Interviewer: The target is a DUF6894 family protein from Methylorubrum populi: MPRYFFDIHDGISVLDNHGRYLKDICEAKSDAMRIASIYATKPEMIGLSGGAIVINIRSADGSEVATVRLIFTIDDNPLQILP

The starting antibody Fv, numbered sequentially along each chain, is: VH: QVQLQQSDAELVKPGASVKISCKASGYNFTNHLMHWVKQKPEQGLEWIGYINPGNGNAKYNEKFKGKATLTADKSSSTAYMQLNSLTSEDSAVYFCKMGSVAYWGQGTTLTVSS VL: DIVMTQSQKFMSTSLGNRVSVTCKASQNLNFFLAWFQQKPGQSPKTLIYSASRRFSGVPDRFTGSGSGTDFTLTINNVQSEDLAEYFCQQYESTPLTFGGGTKLEIK

This is the structural model for those sequences.
């Protein structure tokens, strides 16, 4: 099974030195989305109005084979106030 | 506490090569890309490239391909940038930087004197 | 390459004032924008990353805002030690690119 590495980038990047053995790139992309969604729920990983989590998928030869971006916004809903 | 200690200033002649070092401490060296940045007075900041210290792979700004070579030594937690075929255009301050935005080295001044 | 534009090269202010430094990108960065402070003779110091998050040890009078292509660094209650040059940097894609800088003077 191919081995894939999942680097997390949000400004303070962490490189994956362990990796995971997965069936194919499709499974790796699904795994990256799961990782990104977990990080998006952590307050220390996002700003007040939103954020972005980027997972770079590397293959065993070190090449970057895919990038998964989870981008989200948090909008406050104001009270309806007429002038 | 994260520190990036760069090698001393260099005065070199045109056509020579130089190798600038950046010794990392206070974090796991292989957990972060090491970036290199050039700063010239009045011309601002230019990204040179990065090295992945875990696997040795580098990525370069196209402008610096053939000029710069990035390497890393895991056993000494030290990143290196070699600059070849030096000209006066290479006179600048060069910084190493942990990751895209984090900690900066103190800078290494390179002067190429004809 | 993504072009980063800081239209104000120089700004002057007084102690205690609020000042805003702007940065414009030629392409959508989402939130991948950082602000750096560089004092004369020193290396840059990271102030803001992810458009609005303060780096460790940065005073809360520094705030970042914006997303996409338009970003602002706001310095509230300007102090004498804020005399510096301020740069934006995008890290959405390689090559990483920097704004031309804004020099802040305290009169």
């Amino acid at each position: 099974m191919p081995r894939y590495f999942f680097d997390i980038h949000d400004g303070i990047s962490v490189l994956d030195n362990h990796g995971r053995y997965l069936k194919d790139i499709c499974e790796a992309k699904s795994d990256a989305m799961r990782i990104a969604s977990i990080y998006a729920t952590k307050p220390e990983m996002i700003g007040l109005s939103g954020g972005a989590i980027v997972i770079n998928i590397r293959s065993a030869d070190g090449s970057e084979v895919a990038t998964v971006r989870l981008i989200f916004t948090i909008d406050d809903n104001p009270l309806q106030i007429l002038p | 506490q994260v520190q990036l200690q760069q090698s001393d200033a260099e005065l070199v002649k045109p056509g020579a090569s130089v190798k600038i070092s950046c010794k990392a401490s206070g974090y796991n060296f292989t957990n972060h890309l090491m970036h290199w940045v050039k700063q010239k007075p009045e011309q601002g900041l230019e990204w040179i490239g990065y090295i992945n210290p875990g696997n040795g792979n580098a990525k370069y700004n196209e402008k610096f391909k053939g000029k710069a070579t990035l390497t890393a030594d895991k056993s000494s937690s030290t990143a290196y940038m070699q600059l070849n075929s030096l000209t006066s255009e290479d006179s600048a301050v060069y910084f190493c930087k942990m990751g895209s935005v984090a900690y900066w080295g103190q800078g290494t001044t390179l002067t190429v004197s004809s | 390459d993504i072009v980063m534009t800081q239209s104000q090269k120089f700004m002057s202010t007084s102690l205690g004032n609020r000042v805003s430094v702007t940065c414009k990108a030629s392409q959508n960065l989402n939130f991948f924008l950082a602000w750096f402070q560089q004092k004369p003779g020193q290396s840059p110091k990271t102030l803001i990353y992810s458009a609005s998050r303060r780096f460790s040890g940065v005073p809360d009078r520094f705030t970042g805002s914006g997303s996409g292509t338009d970003f602002t660094l706001t310095i509230n209650n300007v102090q004498s030690e804020d005399l510096a040059e301020y740069f934006c940097q995008q890290y959405e894609s390689t090559p990483l690119t920097f704004g031309g800088g804004t020099k802040l003077e305290i009169k």

All structures and outcomes here come from computed predictions of the interface, not from measurement.

The first change is L:R53D, in light-chain CDR-L2. What does the arginine touch?

Designer: It lies against the target's helical Glu44 and Met45 and hydrogen-bonds to the Glu44 backbone. The variant scores below the starting design, with no dependable placement on the target. A short, negative side chain probably loses that reach and sits badly near a glutamate.

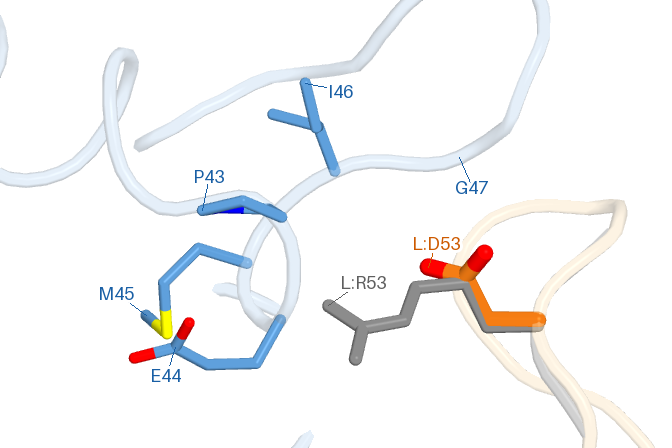
L:R53D overlaid on the starting pose near target Glu44 and Met45, with the old side chain gray, the new one orange and target residues blue. Dashes in these pictures mark polar contacts in a single prediction; only those that persist from model to model count as bonds in the text.

Interviewer: What about H:N55T together with L:E92D?

Designer: H:Asn55 in CDR-H2 grazes target Arg58 and Gly62, while L:Glu92 in CDR-L3 forms a salt bridge with target Arg69. The pair comes out ahead in the prediction and becomes the incumbent. The threonine still brushes Arg58, and the aspartate keeps the bridge. A shorter acid may hold it with less flexibility, but neither change can be credited alone.

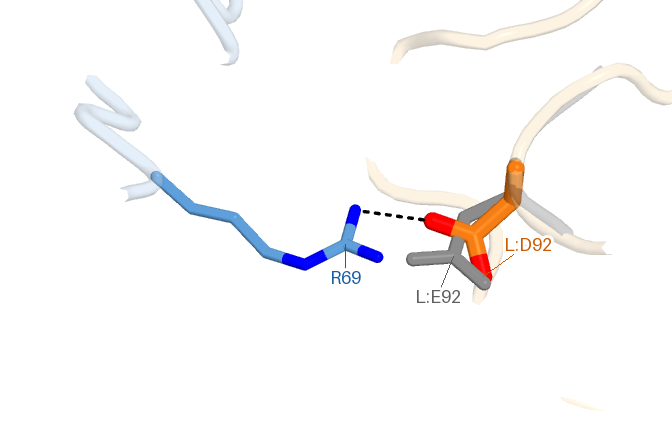
L:E92D beside target Arg69.

Interviewer: How does L:F31R fare?

Designer: L:Phe31 in CDR-L1 rests on the target's strand residues Gly50, Gly51 and Thr73. With arginine, the design scores below the incumbent. It hydrogen-bonds to target Ser49 and keeps Gly50, but loses the other two, and L:Ser50 loses its bond to target Asp10. Glycines leave a flat surface that likely suits a ring better.

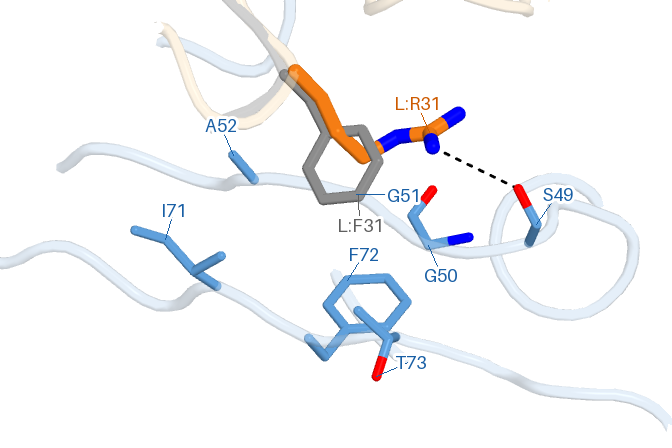
L:F31R near target Ser49, Gly50, Gly51 and Thr73.

Interviewer: And two tyrosines, H:T30Y and H:V101Y?

Designer: H:Thr30 in CDR-H1 hydrogen-bonds to target Asn17, and H:Val101 in CDR-H3 skims target Gly11 and Ile12. This design comes out far behind, and its position on the target is uncertain. Lost hydrogen bonding, crowding near Gly11, or both could be responsible.

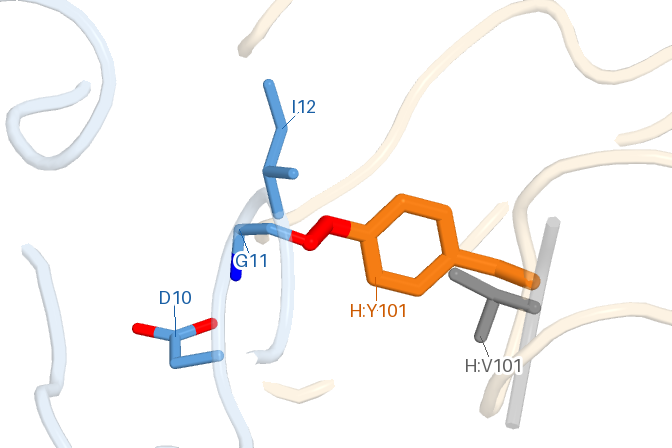
H:V101Y by target Asp10, Gly11 and Ile12.

Interviewer: What happens with L:Y49R, in the framework?

Designer: The tyrosine leans on target Ile12. The prediction is about level, so the incumbent stays. Arginine keeps that contact, presumably through its long carbon stem. H:Ser100 and H:Val101 gain backbone hydrogen bonds to target Gly11 while L:Ser50 loses its bond to target Asp10, and these shifts may offset each other.

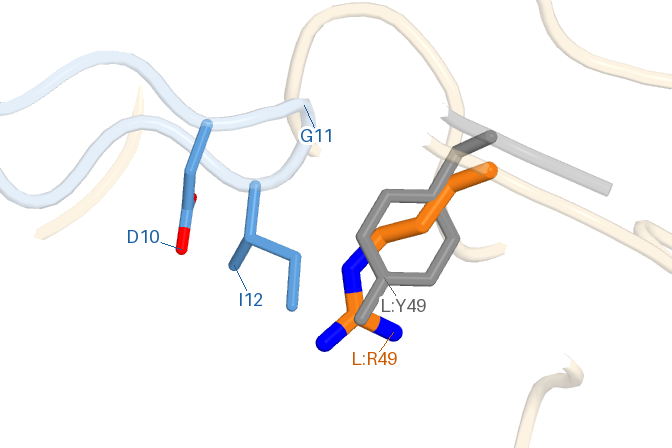
L:Y49R beside target Ile12.

Interviewer: Next come H:V101A and H:A102G, both in CDR-H3.

Designer: The valine only skims target Gly11 and Ile12, and the alanine has no consistent contact. Together the changes score above the incumbent, and both are kept. H:Ala101 now nestles against Gly11, it and H:Ser100 form backbone-to-backbone hydrogen bonds with that residue, and H:Gly102 grazes it. Trimming the side chains plausibly lets the two loops approach more closely.

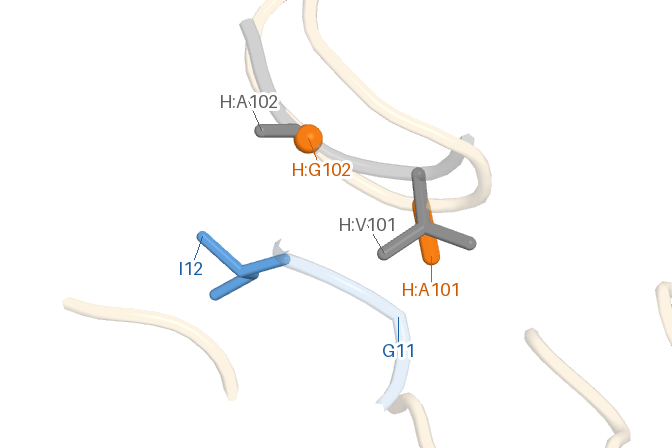
H:V101A and H:A102G next to target Gly11 and Ile12.

Interviewer: What of H:G99L with L:F31L?

Designer: H:Gly99 in CDR-H3 just reaches target Gly11, and L:Phe31 covers target Gly50, Gly51, Ile71 and Thr73. The double leucine design scores far below the incumbent and yields no reliable complex. Leucine may crowd the heavy-chain loop or poorly replace the flat ring; the pairing leaves that open.

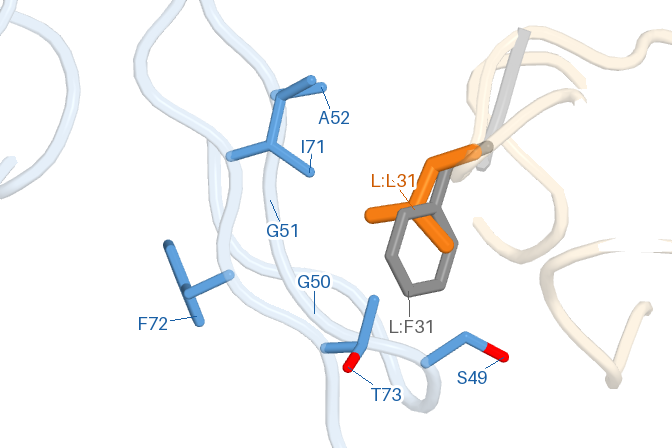
L:F31L near target Gly50, Gly51, Ile71 and Thr73.

Interviewer: How about H:L33F in CDR-H1?

Designer: The leucine makes a hydrophobic contact with target Leu15. Phenylalanine comes out behind, although it keeps Leu15 and also reaches target His9. The contacts don't explain the drop.

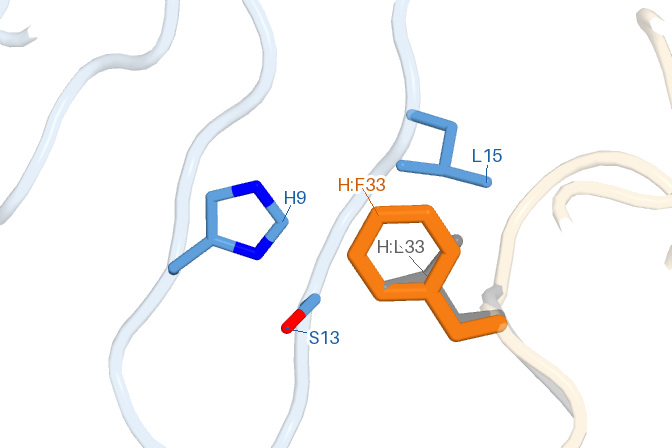
H:L33F near target His9 and Leu15.

Interviewer: And H:S100R combined with H:A101F?

Designer: Both existing residues sit against target Gly11 and hydrogen-bond to it through their backbones. The prediction puts this design far behind, without a trustworthy binding position. Such bonds need a close approach, which one or both large side chains probably obstruct.

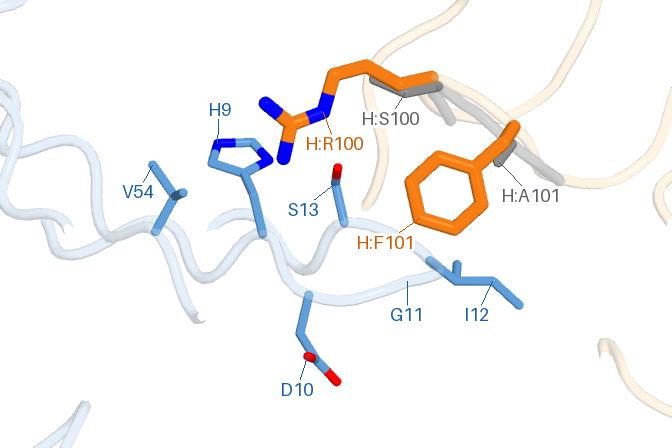
H:S100R and H:A101F beside the target stretch from His9 to Ser13.

Interviewer: What does H:N57Y do?

Designer: This CDR-H2 asparagine makes only a glancing contact with target Gly62. The design scores about the same, and the incumbent stands. Tyrosine finds no lasting partner, which suggests the position contributes little here.

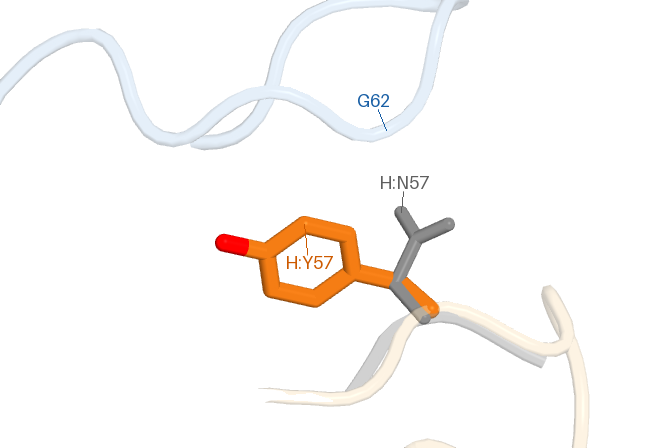
H:N57Y near target Gly62.

Interviewer: Back in the light chain, what about L:R53Y?

Designer: In the incumbent, L:Arg53 forms a salt bridge with target Asp10 and touches target Leu48. Tyrosine scores far below it, leaving the docking unresolved. Like aspartate earlier, it removes the positive charge, so this acidic part of the target seems to favor a long, basic side chain.

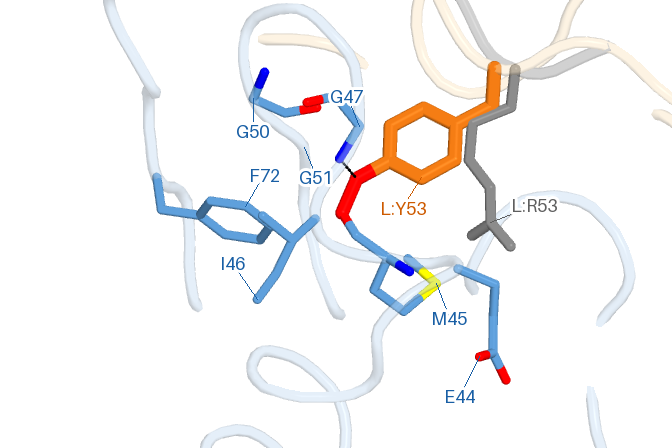
L:R53Y near target Glu44, Met45 and Gly47.

Interviewer: Now H:G99D, on its own.

Designer: The glycine has only its faint contact with target Gly11. Aspartate comes out far ahead in the prediction and gives us a new incumbent. It fits against target Ile12 and Ser13, hydrogen-bonding to both the backbone and the side chain of Ser13. H:Met98 also gains Ile12, L:Phe31 gains target Ser49 and L:Tyr49 gains target Asp10, while L:Arg53 leaves target Leu48. A compact hydrogen-bond acceptor likely anchors the loop where glycine had no side chain to offer.

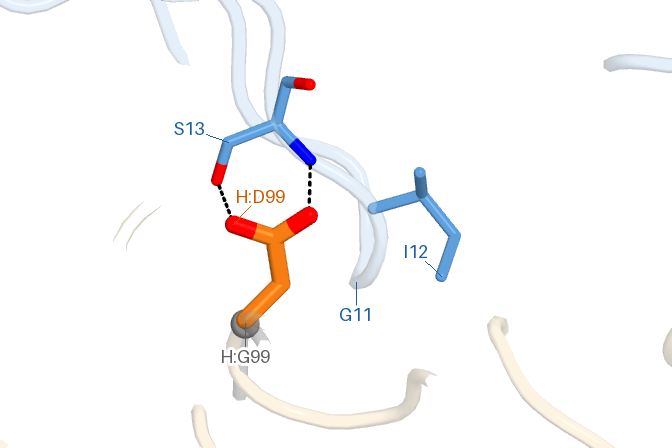
H:G99D beside target Gly11, Ile12 and Ser13.

Interviewer: Where does H:S100L with L:S52G land?

Designer: H:Ser100 rests against target Gly11 and bonds to its backbone, while L:Ser52 in CDR-L2 brushes target Gly47 and Leu48. The design lands behind the incumbent. Leucine keeps the backbone bond but not the snug fit, and the glycine makes no regular contact. H:Lys59 gains a salt bridge with target Glu64, yet H:Met98 loses target Ile12, and L:Ser50 and L:Arg53 lose their bonds to the backbones of target Asp10 and Glu44. Either added bulk or a looser CDR-L2 could be the cause.

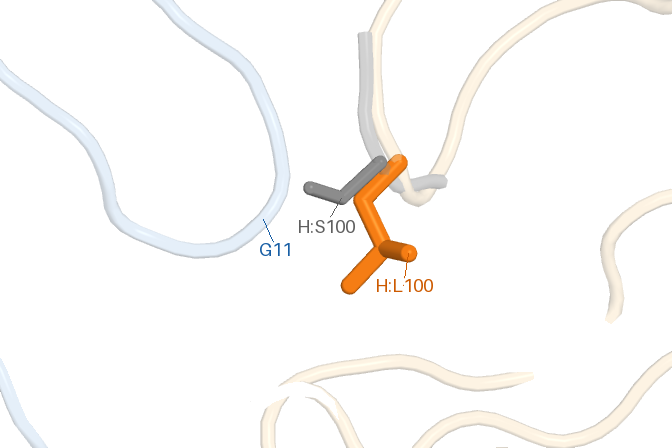
H:S100L next to target Gly11.

Interviewer: And L:S50Q with L:F55Y, both in CDR-L2?

Designer: The serine hydrogen-bonds to the backbone of target Asp10, and the phenylalanine touches target Ile12. The result is roughly even, so neither change is adopted. Glutamine keeps the bond, lies against Asp10 and adds a bond to the backbone of target Ala52. Tyrosine keeps Ile12, though H:Met98 loses it. Both replacements appear able to do the old jobs.

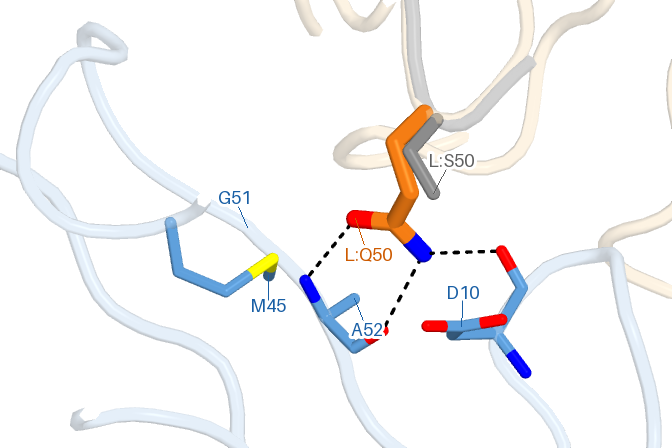
L:S50Q near target Asp10 and Ala52.

Interviewer: What about H:S100A?

Designer: The serine again has its close contact and backbone bond with target Gly11. Alanine scores level with the incumbent, which remains. Both interactions survive, although H:Met98 slips off target Ile12. The hydroxyl seems dispensable, as one would expect when the backbone does the bonding.

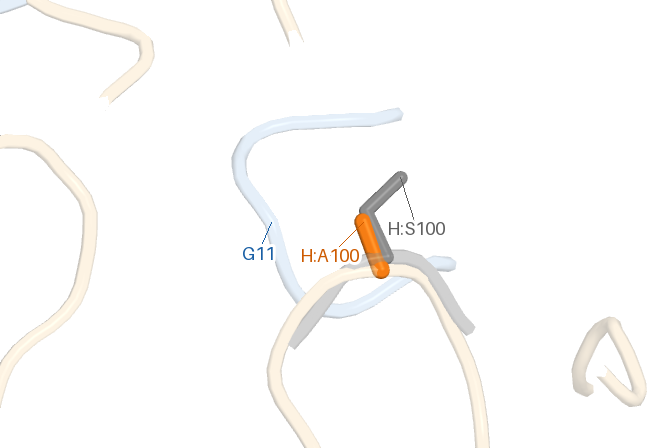
H:S100A beside target Gly11.

Interviewer: How does H:D99S compare?

Designer: The aspartate contacts target Ile12 and Ser13 and hydrogen-bonds to the latter. Serine comes out behind. It keeps those bonds and Ile12 but fits less closely against Ser13. H:Leu33 picks up target His9 and Ser13, while H:Met98 loses Ile12, L:Tyr49 loses target Asp10 and L:Arg53 loses its bond to target Glu44. Aspartate's size or charge may therefore matter beyond the hydrogen bonds themselves.

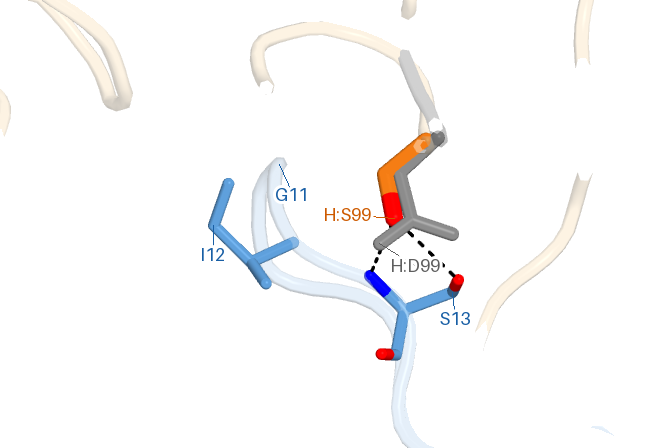
H:D99S near target Ile12 and Ser13.

Interviewer: And L:S50D?

Designer: L:Ser50 supplies a hydrogen bond to the backbone of target Asp10. With aspartate, the design scores below the incumbent. The new residue merely grazes target Asp10, Gly51 and Ala52. L:Tyr49 loses Asp10, L:Tyr91 loses its bond to that backbone, and L:Arg53 no longer rests against target Glu44. Unlike serine or glutamine, a charged aspartate side chain cannot donate a hydrogen bond, and it probably repels Asp10.

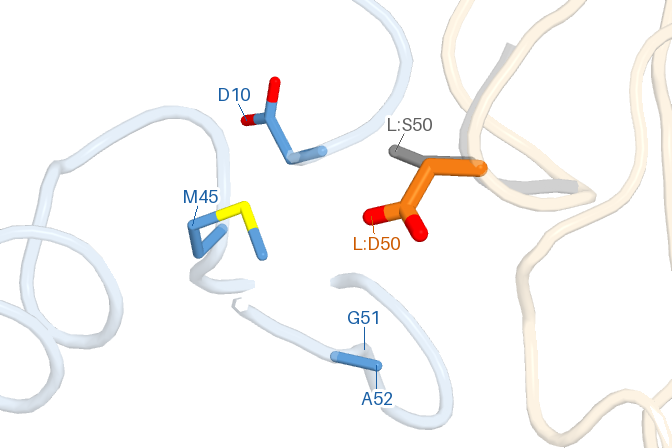
L:S50D near target Asp10, Gly51 and Ala52.

Interviewer: Which design is best overall?

Designer: The one carrying H:N55T, H:G99D, H:V101A, H:A102G and L:E92D. It scores far above the start, with a confidently predicted interface. Its sequence is: VH: QVQLQQSDAELVKPGASVKISCKASGYNFTNHLMHWVKQKPEQGLEWIGYINPGTGNAKYNEKFKGKATLTADKSSSTAYMQLNSLTSEDSAVYFCKMDSAGYWGQGTTLTVSS VL: DIVMTQSQKFMSTSLGNRVSVTCKASQNLNFFLAWFQQKPGQSPKTLIYSASRRFSGVPDRFTGSGSGTDFTLTINNVQSEDLAEYFCQQYDSTPLTFGGGTKLEIK

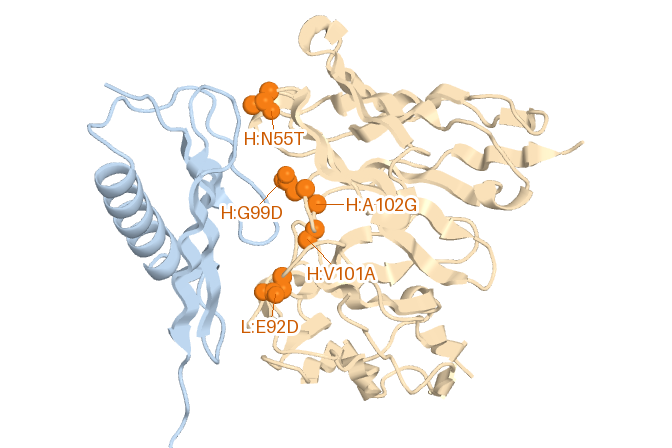
The final complex, with the target pale blue, the binder pale orange and side chains that differ from the start as orange spheres.

Interviewer: So what does this target want from a binder?

Designer: The predictions favor a close fit to the target loop from Asp10 to Asn17. In CDR-H3, that means H:Asp99 bonding to target Ser13, then small residues: serine or alanine at H:100, and H:Ala101 with H:Gly102, so the backbone can meet target Gly11. In CDR-H1, H:Thr30, H:Asn31 and H:His32 hydrogen-bond along the same loop, while H:Leu33 meets target Leu15.

On the light chain, they favor L:Arg53 near target Asp10 and Glu44, a neutral hydrogen-bond donor at L:50, and L:Phe31 over target Gly50 and Gly51. L:Asp92 pairs with target Arg69, and the rings of L:Phe32, L:Tyr49, L:Phe55 and L:Tyr91 supply further packing.

They disfavor acids at L:50 or L:53, replacing L:Phe31 with arginine, and enlarging H:Leu33 to phenylalanine. Bulk at H:99 to H:101 also looks risky, though it appears only in paired changes. Extra contacts alone do not ensure better predicted binding.